What makes a better minibinder for AdaA

The target is the bifunctional transcriptional activator/DNA repair enzyme AdaA, from the Terrabacteria group.

Target sequence: MSRTVEETNRRMLRARDAMDRAYAQPLDVPALARIAHVSPAHFARTFRATFGETPHRYLQRRRVERAMFLLRETDRSVTDICYEVGFGSTGTFSRTFRDIVGRSPRTYRKETAAVNVPTCFTKAWTRPTG

Starting binder: MLSKKEIKKIRKFTKKYVKKALKKGKVNFDDFLEAIFEFAKENGIDEAEAIDVGDMFYIYYVAELTQ

Modelled complex:
């Protein structure tokens, strides 16, 4: 395996780790690119090639995943969760959440809270679509 | 799969957006996300693909035009 490919993967993993630790903070692509010793455009292309999505899309997905956890595991308002996970507005949060999850945050919370259906029928599962 | 024409539209839109945002001192991806989402709807472009392509141009133009 090429040393250059291994080094690139390590730099991309370090950048992703930084994003994971600071998912609630605004994404600073120039700073991440400097960590990886590349231009911002090169960083974005390489990140997408390595992880299958753009840096901003990855960050939004991580924020939504954290929001899903908080919606299930706490009684915090949707508005409070929105800002906790790093969105700048409830409108952007709701749209992004619906795009990724397929339903609004409020509906998602209601559905996960209403899991007490008769146990004699296996709950329908949603097959992953890619 | 976006056509070359659709990609060019996104590139032009994103460049104009970033120039305006930098002039106002308010460069923010969440604001861009709202703008590109609306642009995609107005132009019949798939919203998810427009965001993916637009994000790449957004990063490029923010870096290029910030010096």
């Amino acid at each position: 395996m090429s040393r250059t490919v291994e080094e690139t993967n390590r730099r991309m993993l370090r950048a992703r780790d930084a994003m994971d630790r600071a998912y609630a903070q605004p994404l600073d692509v120039p700073a991440l690119a400097r960590i990886a010793h590349v231009s911002p455009a090169h960083f974005a292309r390489t990140f997408r090639a390595t992880f299958g999505e753009t840096p901003h899309r990855y960050l939004q997905r991580r924020r939504v995943e954290r929001a899903m956890f908080l919606l299930r595991e706490t009684d915090r308002s949707v508005t409070d969760i929105c800002y906790e996970v790093g969105f700048g507005s409830t409108g952007t949060f709701s749209r992004t959440f619906r795009d990724i999850v397929g339903r609004s945050p409020r509906t998602y919370r209601k559905e996960t809270a209403a899991v007490n259906v008769p146990t004699c029928f296996t709950k329908a599962w949603t097959r992953p679509t890619g | 799969m976006l056509s070359k024409k659709e990609i060019k539209k996104i590139r032009k839109f994103t460049k104009k957006y970033v120039k305006k945002a930098l002039k106002k001192g308010k460069v923010n991806f969440d604001d861009f996300l709202e703008a590109i989402f609306e642009f995609a709807k107005e132009n019949g472009i798939d919203e998810a693909e427009a965001i993916d392509v637009g994000d790449m141009f957004y990063i490029y133009y923010v870096a290029e035009l910030t010096q």

All structures and outcomes here are computed rather than measured, with each variant ranked by how a structure predictor rates its interface.

Problem: What does D55S do in the binder's third helix?

Solution: It ranks lower than the starting design, which remains the parent. D55 packs against and hydrogen bonds to target T54 and H56, including the H56 backbone. Serine is shorter and uncharged, so it may miss those bonds, though the variant cannot be placed reliably.

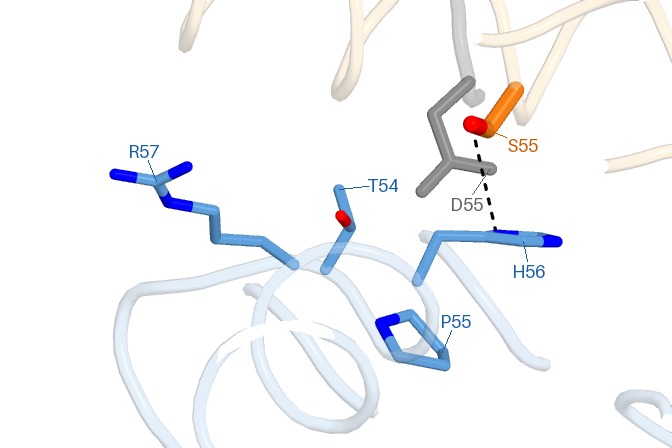
D55S beside target T54, P55, H56 and R57, with the old side chain gray, the new one orange and target residues blue. Each close-up shows one of several predicted models, with close polar atoms joined by dashes; the discussion ignores those that don't recur across predictions.

Problem: How does a larger side chain, D55Y, compare?

Solution: This also ranks lower, with no dependable pose. Tyrosine offers a hydroxyl, but its ring probably holds that group too far out to copy aspartate's bonds to target T54 and H56.

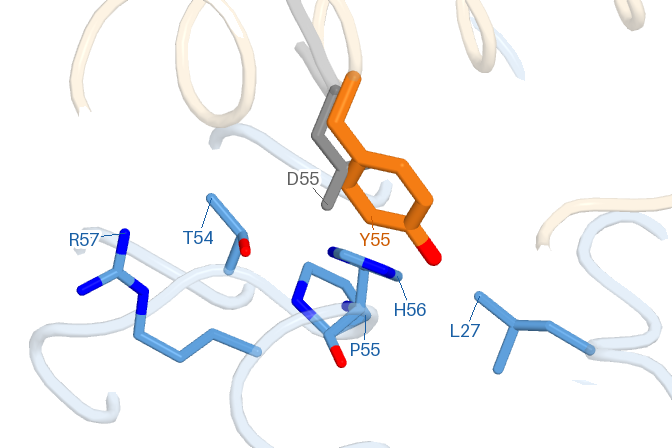
D55Y with target L27, T54, P55, H56 and R57.

Problem: What about I59R, one turn along the helix?

Solution: It is predicted to destabilize the complex. I59 sits against target V29, A44, P55 and H56. Arginine's contacts are uncertain, but a long, charged side chain likely suits this mostly nonpolar patch poorly.

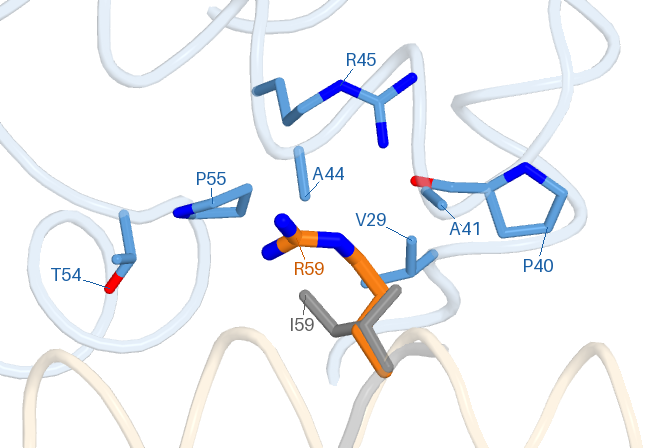
I59R laid onto the parent's pose, near target V29, A44 and P55.

Problem: How does A63L fare near the binder's C-terminus?

Solution: The variant ranks lower. Alanine's methyl group rests on target P40, and leucine may need more room than is available, although its position is unresolved.

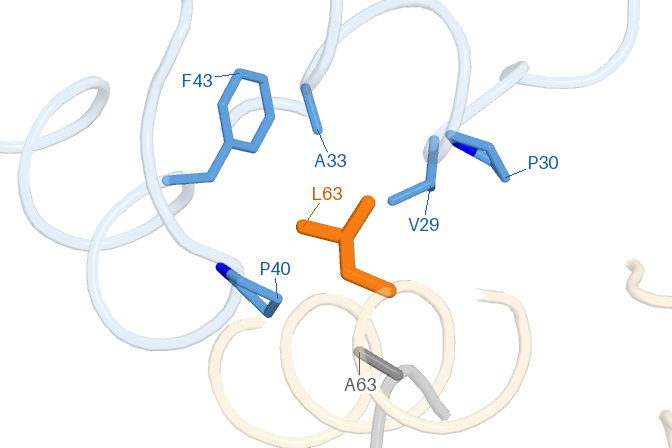
A63L among target V29, P30, A33, P40 and F43.

Problem: What happens with E34K+D52E, in the second and third helices?

Solution: The pair ranks lower and has no clear placement. E34 hydrogen bonds to target T92 and forms a salt bridge with R95, which lysine could repel. Binder D52 only grazes target R48, T54 and R57, but the two effects cannot be separated.

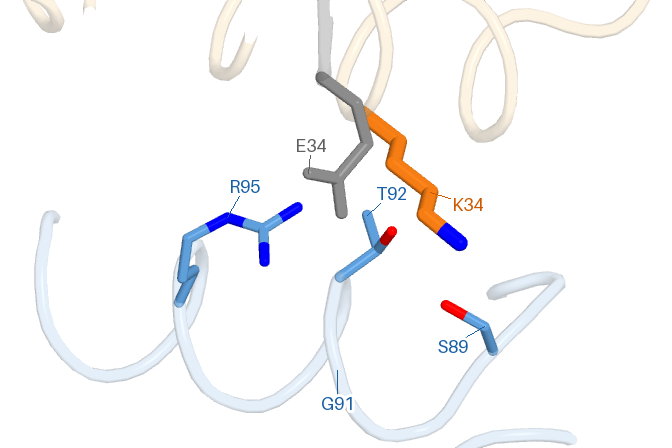
E34K beside target S89, G91, T92 and R95.

Problem: And D52N+I59A, both in the third helix?

Solution: These are predicted to destabilize the complex. Asparagine removes a charge near target R48 and R57, while alanine removes most of the side chain that covered the V29 and A44 patch. Either loss could matter, and the pose is too uncertain to say more.

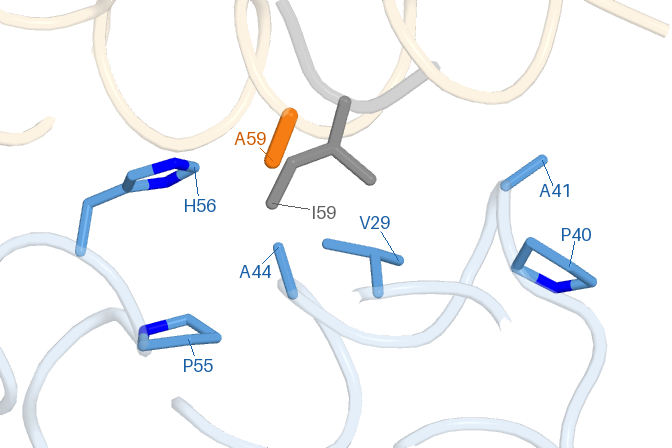
I59A facing target V29, A44, P55 and H56.

Problem: What does F37Y do in the second helix?

Solution: It ranks higher and becomes the parent. Tyrosine lies against target R95 as phenylalanine did, while binder D30 gains packing on target G88 and binder A63 on target A41. The hydroxyl may suit these polar surroundings, but no new hydrogen bond explains the gain.

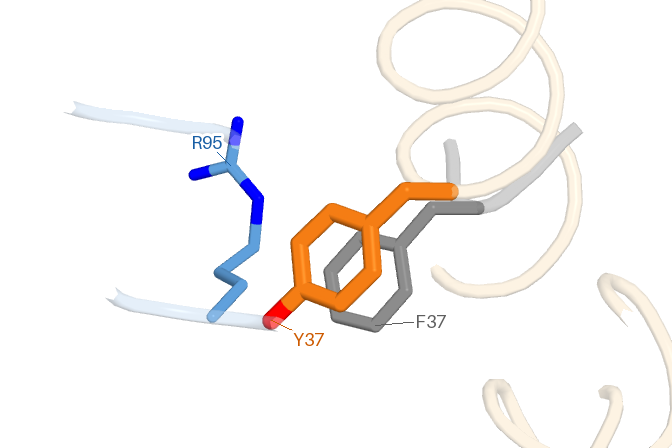
F37Y next to target R95.

Problem: How does D55S behave now that the binder carries Y37?

Solution: It ranks far lower, without a trustworthy pose. Y37 apparently cannot compensate for giving up the aspartate that bonds to target T54 and H56.

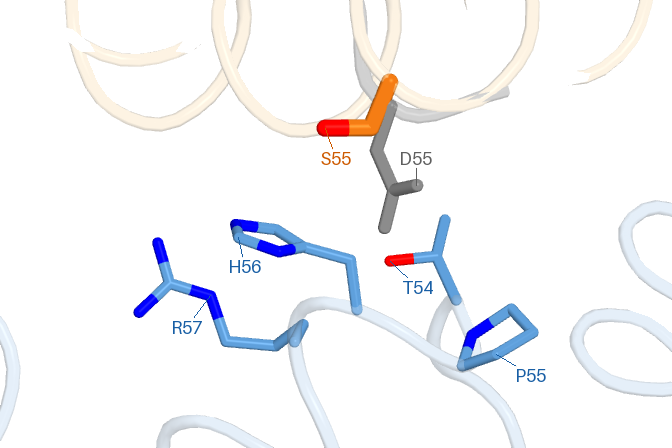
D55S near target T54, P55, H56 and R57.

Problem: What is the effect of Y60Q in the third helix?

Solution: The ranking is essentially unchanged, and Y60 stays. Its ring packs against target A41, whereas glutamine only brushes A41 and R45. Binder D55 also loses its bond to the target H56 backbone, so neither that single bond nor the ring seems essential.

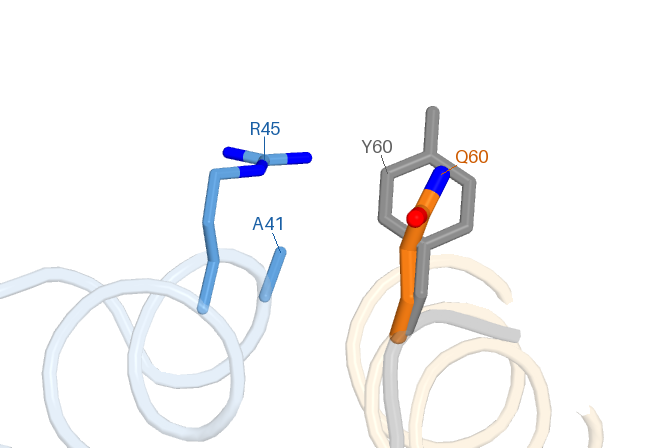
Y60Q with target A41 and R45.

Problem: What follows from A63W?

Solution: Tryptophan is predicted to destabilize the complex. A63 now touches target P40 and A41. The new contacts are unclear, but as with leucine, extra bulk may keep the helix from lying close.

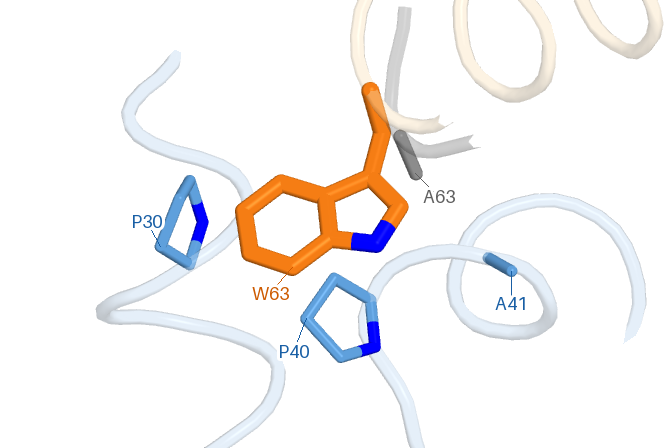
A63W beside target P30, P40 and A41.

Problem: How does Y37Q compare with the parent?

Solution: It ranks lower and cannot be positioned with confidence. Glutamine is polar but lacks the flat ring that lay against target R95, suggesting that polarity alone is insufficient here.

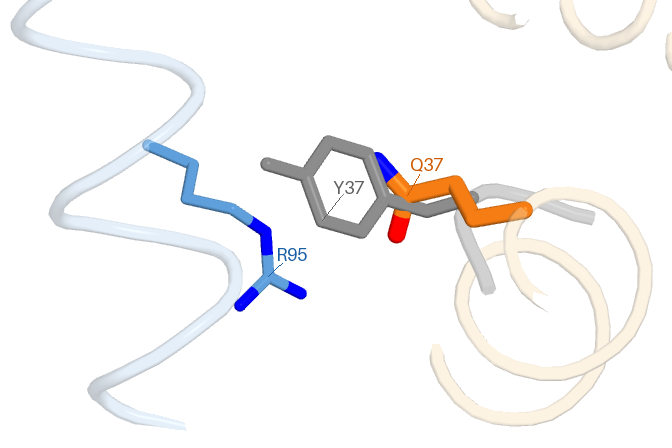
Y37Q next to target R95.

Problem: What does Y60D do?

Solution: This variant ranks lower, with an uncertain pose. Glutamine was tolerated, so losing the ring's contact with target A41 is an incomplete explanation. Aspartate's charge or its weaker tendency to form helices may be responsible.

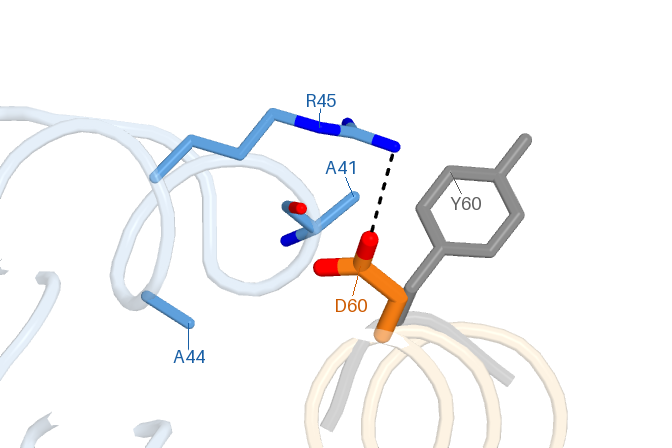
Y60D near target A41, A44 and R45.

Problem: What about reversing a charge with D52R?

Solution: It is predicted to destabilize the complex severely. D52 makes only glancing contact with target T54 and R57, yet arginine would put a positive charge beside R57. Repulsion is plausible, though no reliable pose confirms it.

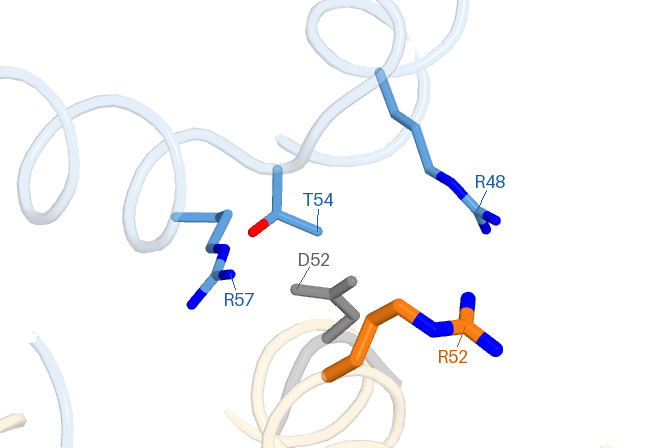
D52R with target R48, T54 and R57.

Problem: How does D30A+E34K fare in the second helix?

Solution: It ranks far lower, leaving its contacts undetermined. D30 hydrogen bonds to the target G88 backbone, and binder E34 engages target S89, T92 and R95. Alanine's side chain cannot hydrogen bond and lysine reverses a charge, so both may contribute.

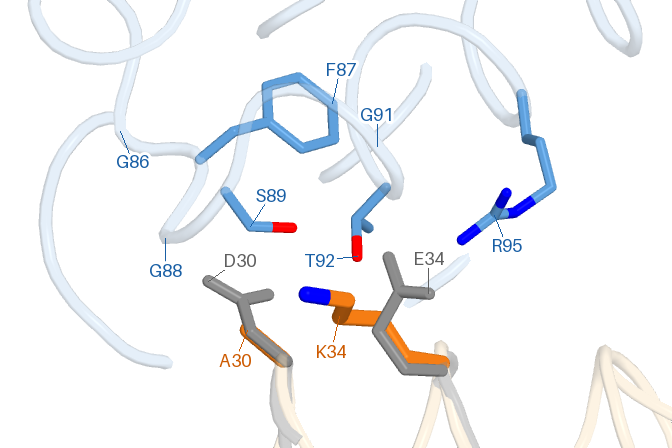
D30A+E34K laid onto the parent's pose, near target G88, S89, T92 and R95.

Problem: What happens with D55F?

Solution: Phenylalanine ranks far lower and yields no convincing placement. Its ring cannot reproduce the hydrogen bonds to target T54 and H56. Together with serine and tyrosine, it points to a preference for a compact carboxylate.

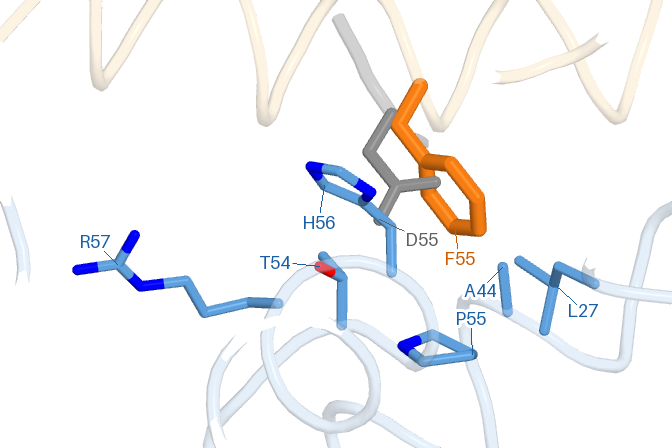
D55F among target L27, A44, T54, P55, H56 and R57.

Problem: What does I51V do in the third helix?

Solution: It is predicted to stabilize the complex and is carried forward. Neither side chain touches the target consistently. Binder D30 loses its packing on target G88, and binder E34 its bond to the target T92 backbone. The contacts do not explain the gain, which might come from packing within the binder.

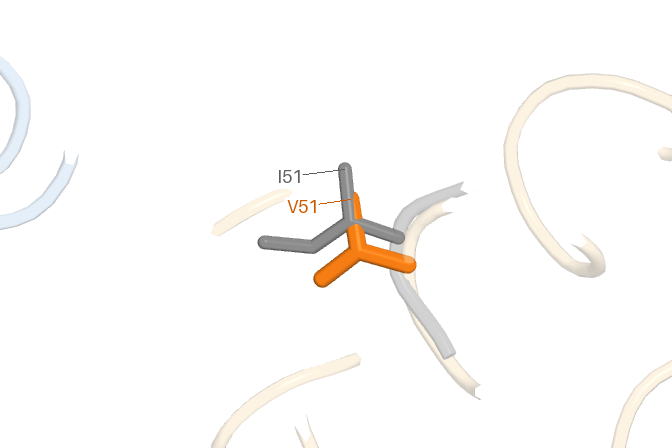
I51V, with no target residue close enough to draw.

Problem: What comes of E38D+A48V, in the second and third helices?

Solution: Together they rank lower. Binder position 38 has no steady target contact before or after, V48 newly skims target D99, and binder L33 gains packing on target T92. None of this accounts for the drop, though aspartate may weaken the helix.

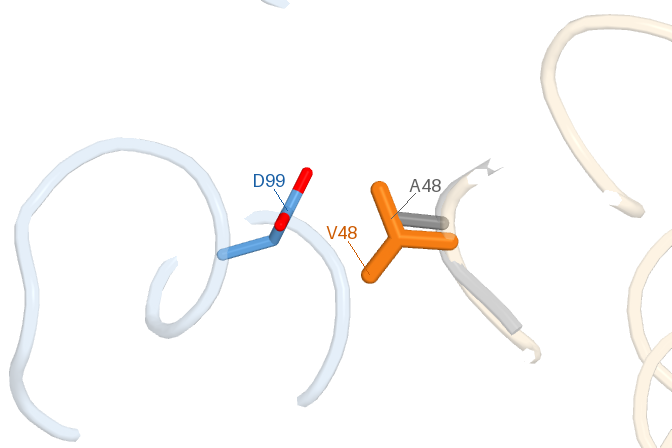
A48V beside target D99.

Problem: How does D30N+E47S, in the same two helices, compare?

Solution: It ranks far higher and becomes the parent. D30 bonded to the target G88 backbone and touched T92, whereas N30 bonds to the target G86 backbone and packs against F87 and G88. Its amide can donate a hydrogen bond, which may suit this loop. Binder S47 bonds to target D99, which E47 did not steadily contact and may have repelled.

Binder L33 and E34 also gain packing on target T92. E34 picks up a bond to target S89 but loses its T92 hydrogen bond and R95 salt bridge. Neither change can take the credit alone.

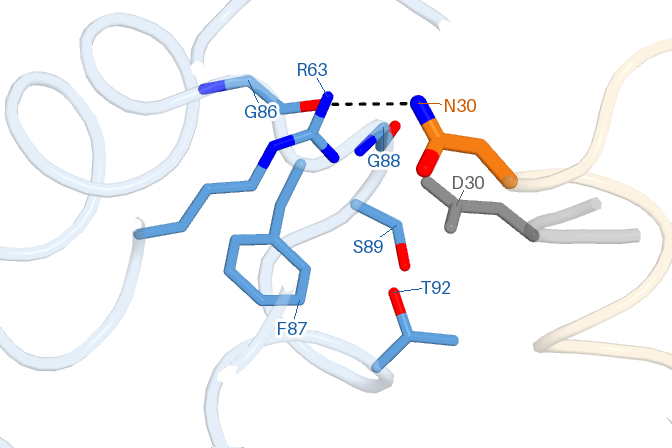
D30N with target R63, G86, F87, G88, S89 and T92.

Problem: What does K41E+A48V do across those helices?

Solution: The pair is predicted to stabilize the complex and is kept. Neither residue at binder position 41 makes a lasting target contact. V48, like the parent's alanine, touches target D99 and bonds through its backbone to target R57, while binder E34 loses its bond to target S89. These contacts leave the gain unexplained, and A48V has now appeared in both a lower and a higher ranking pair.

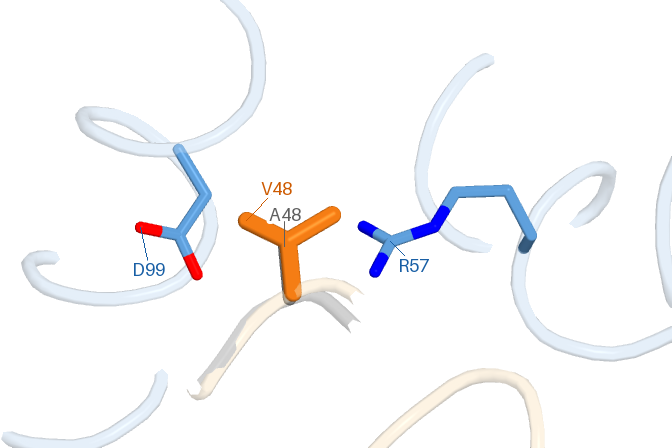
A48V near target R57 and D99.

The best design is F37Y+I51V+D30N+E47S+K41E+A48V. It ranks far higher than the start, and its interface is predicted with confidence.

Final binder: MLSKKEIKKIRKFTKKYVKKALKKGKVNFNDFLEAIYEFAEENGIDSVEAVDVGDMFYIYYVAELTQ

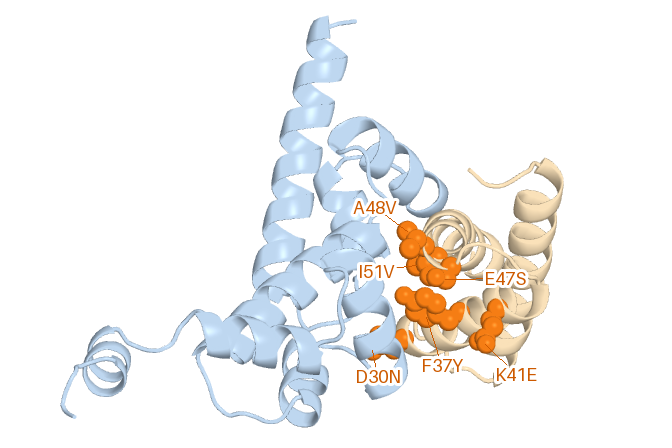
The final complex, with the target pale blue, the binder pale orange and side chains that differ from the start as orange spheres.

On the binder's third helix, the predictions favor aspartate at 55 to bond with target T54 and H56, a hydrophobic residue like I59 on the target's V29, A44 and P55 patch, and a small one at 63 against target P40 and A41. Binder D52 ends up in a salt bridge with target R57, and binder position 60 accepts tyrosine or glutamine.

On the second helix they favor Y37, which finally packs against target R95 and hydrogen bonds to T96 and D99. Binder N30 and S47 are favored as a pair, as are E41 and V48, while V51 helps without steady target contact. Binder F29, L33, M56, Y58 and E64 add packing but were never varied.

The predictions argue against replacing binder D55, putting arginine at 52 or 59, adding bulk at 63, or using glutamine at 37 or aspartate at 60. Lysine at 34 also looks unfavorable, though it was only tried in pairs.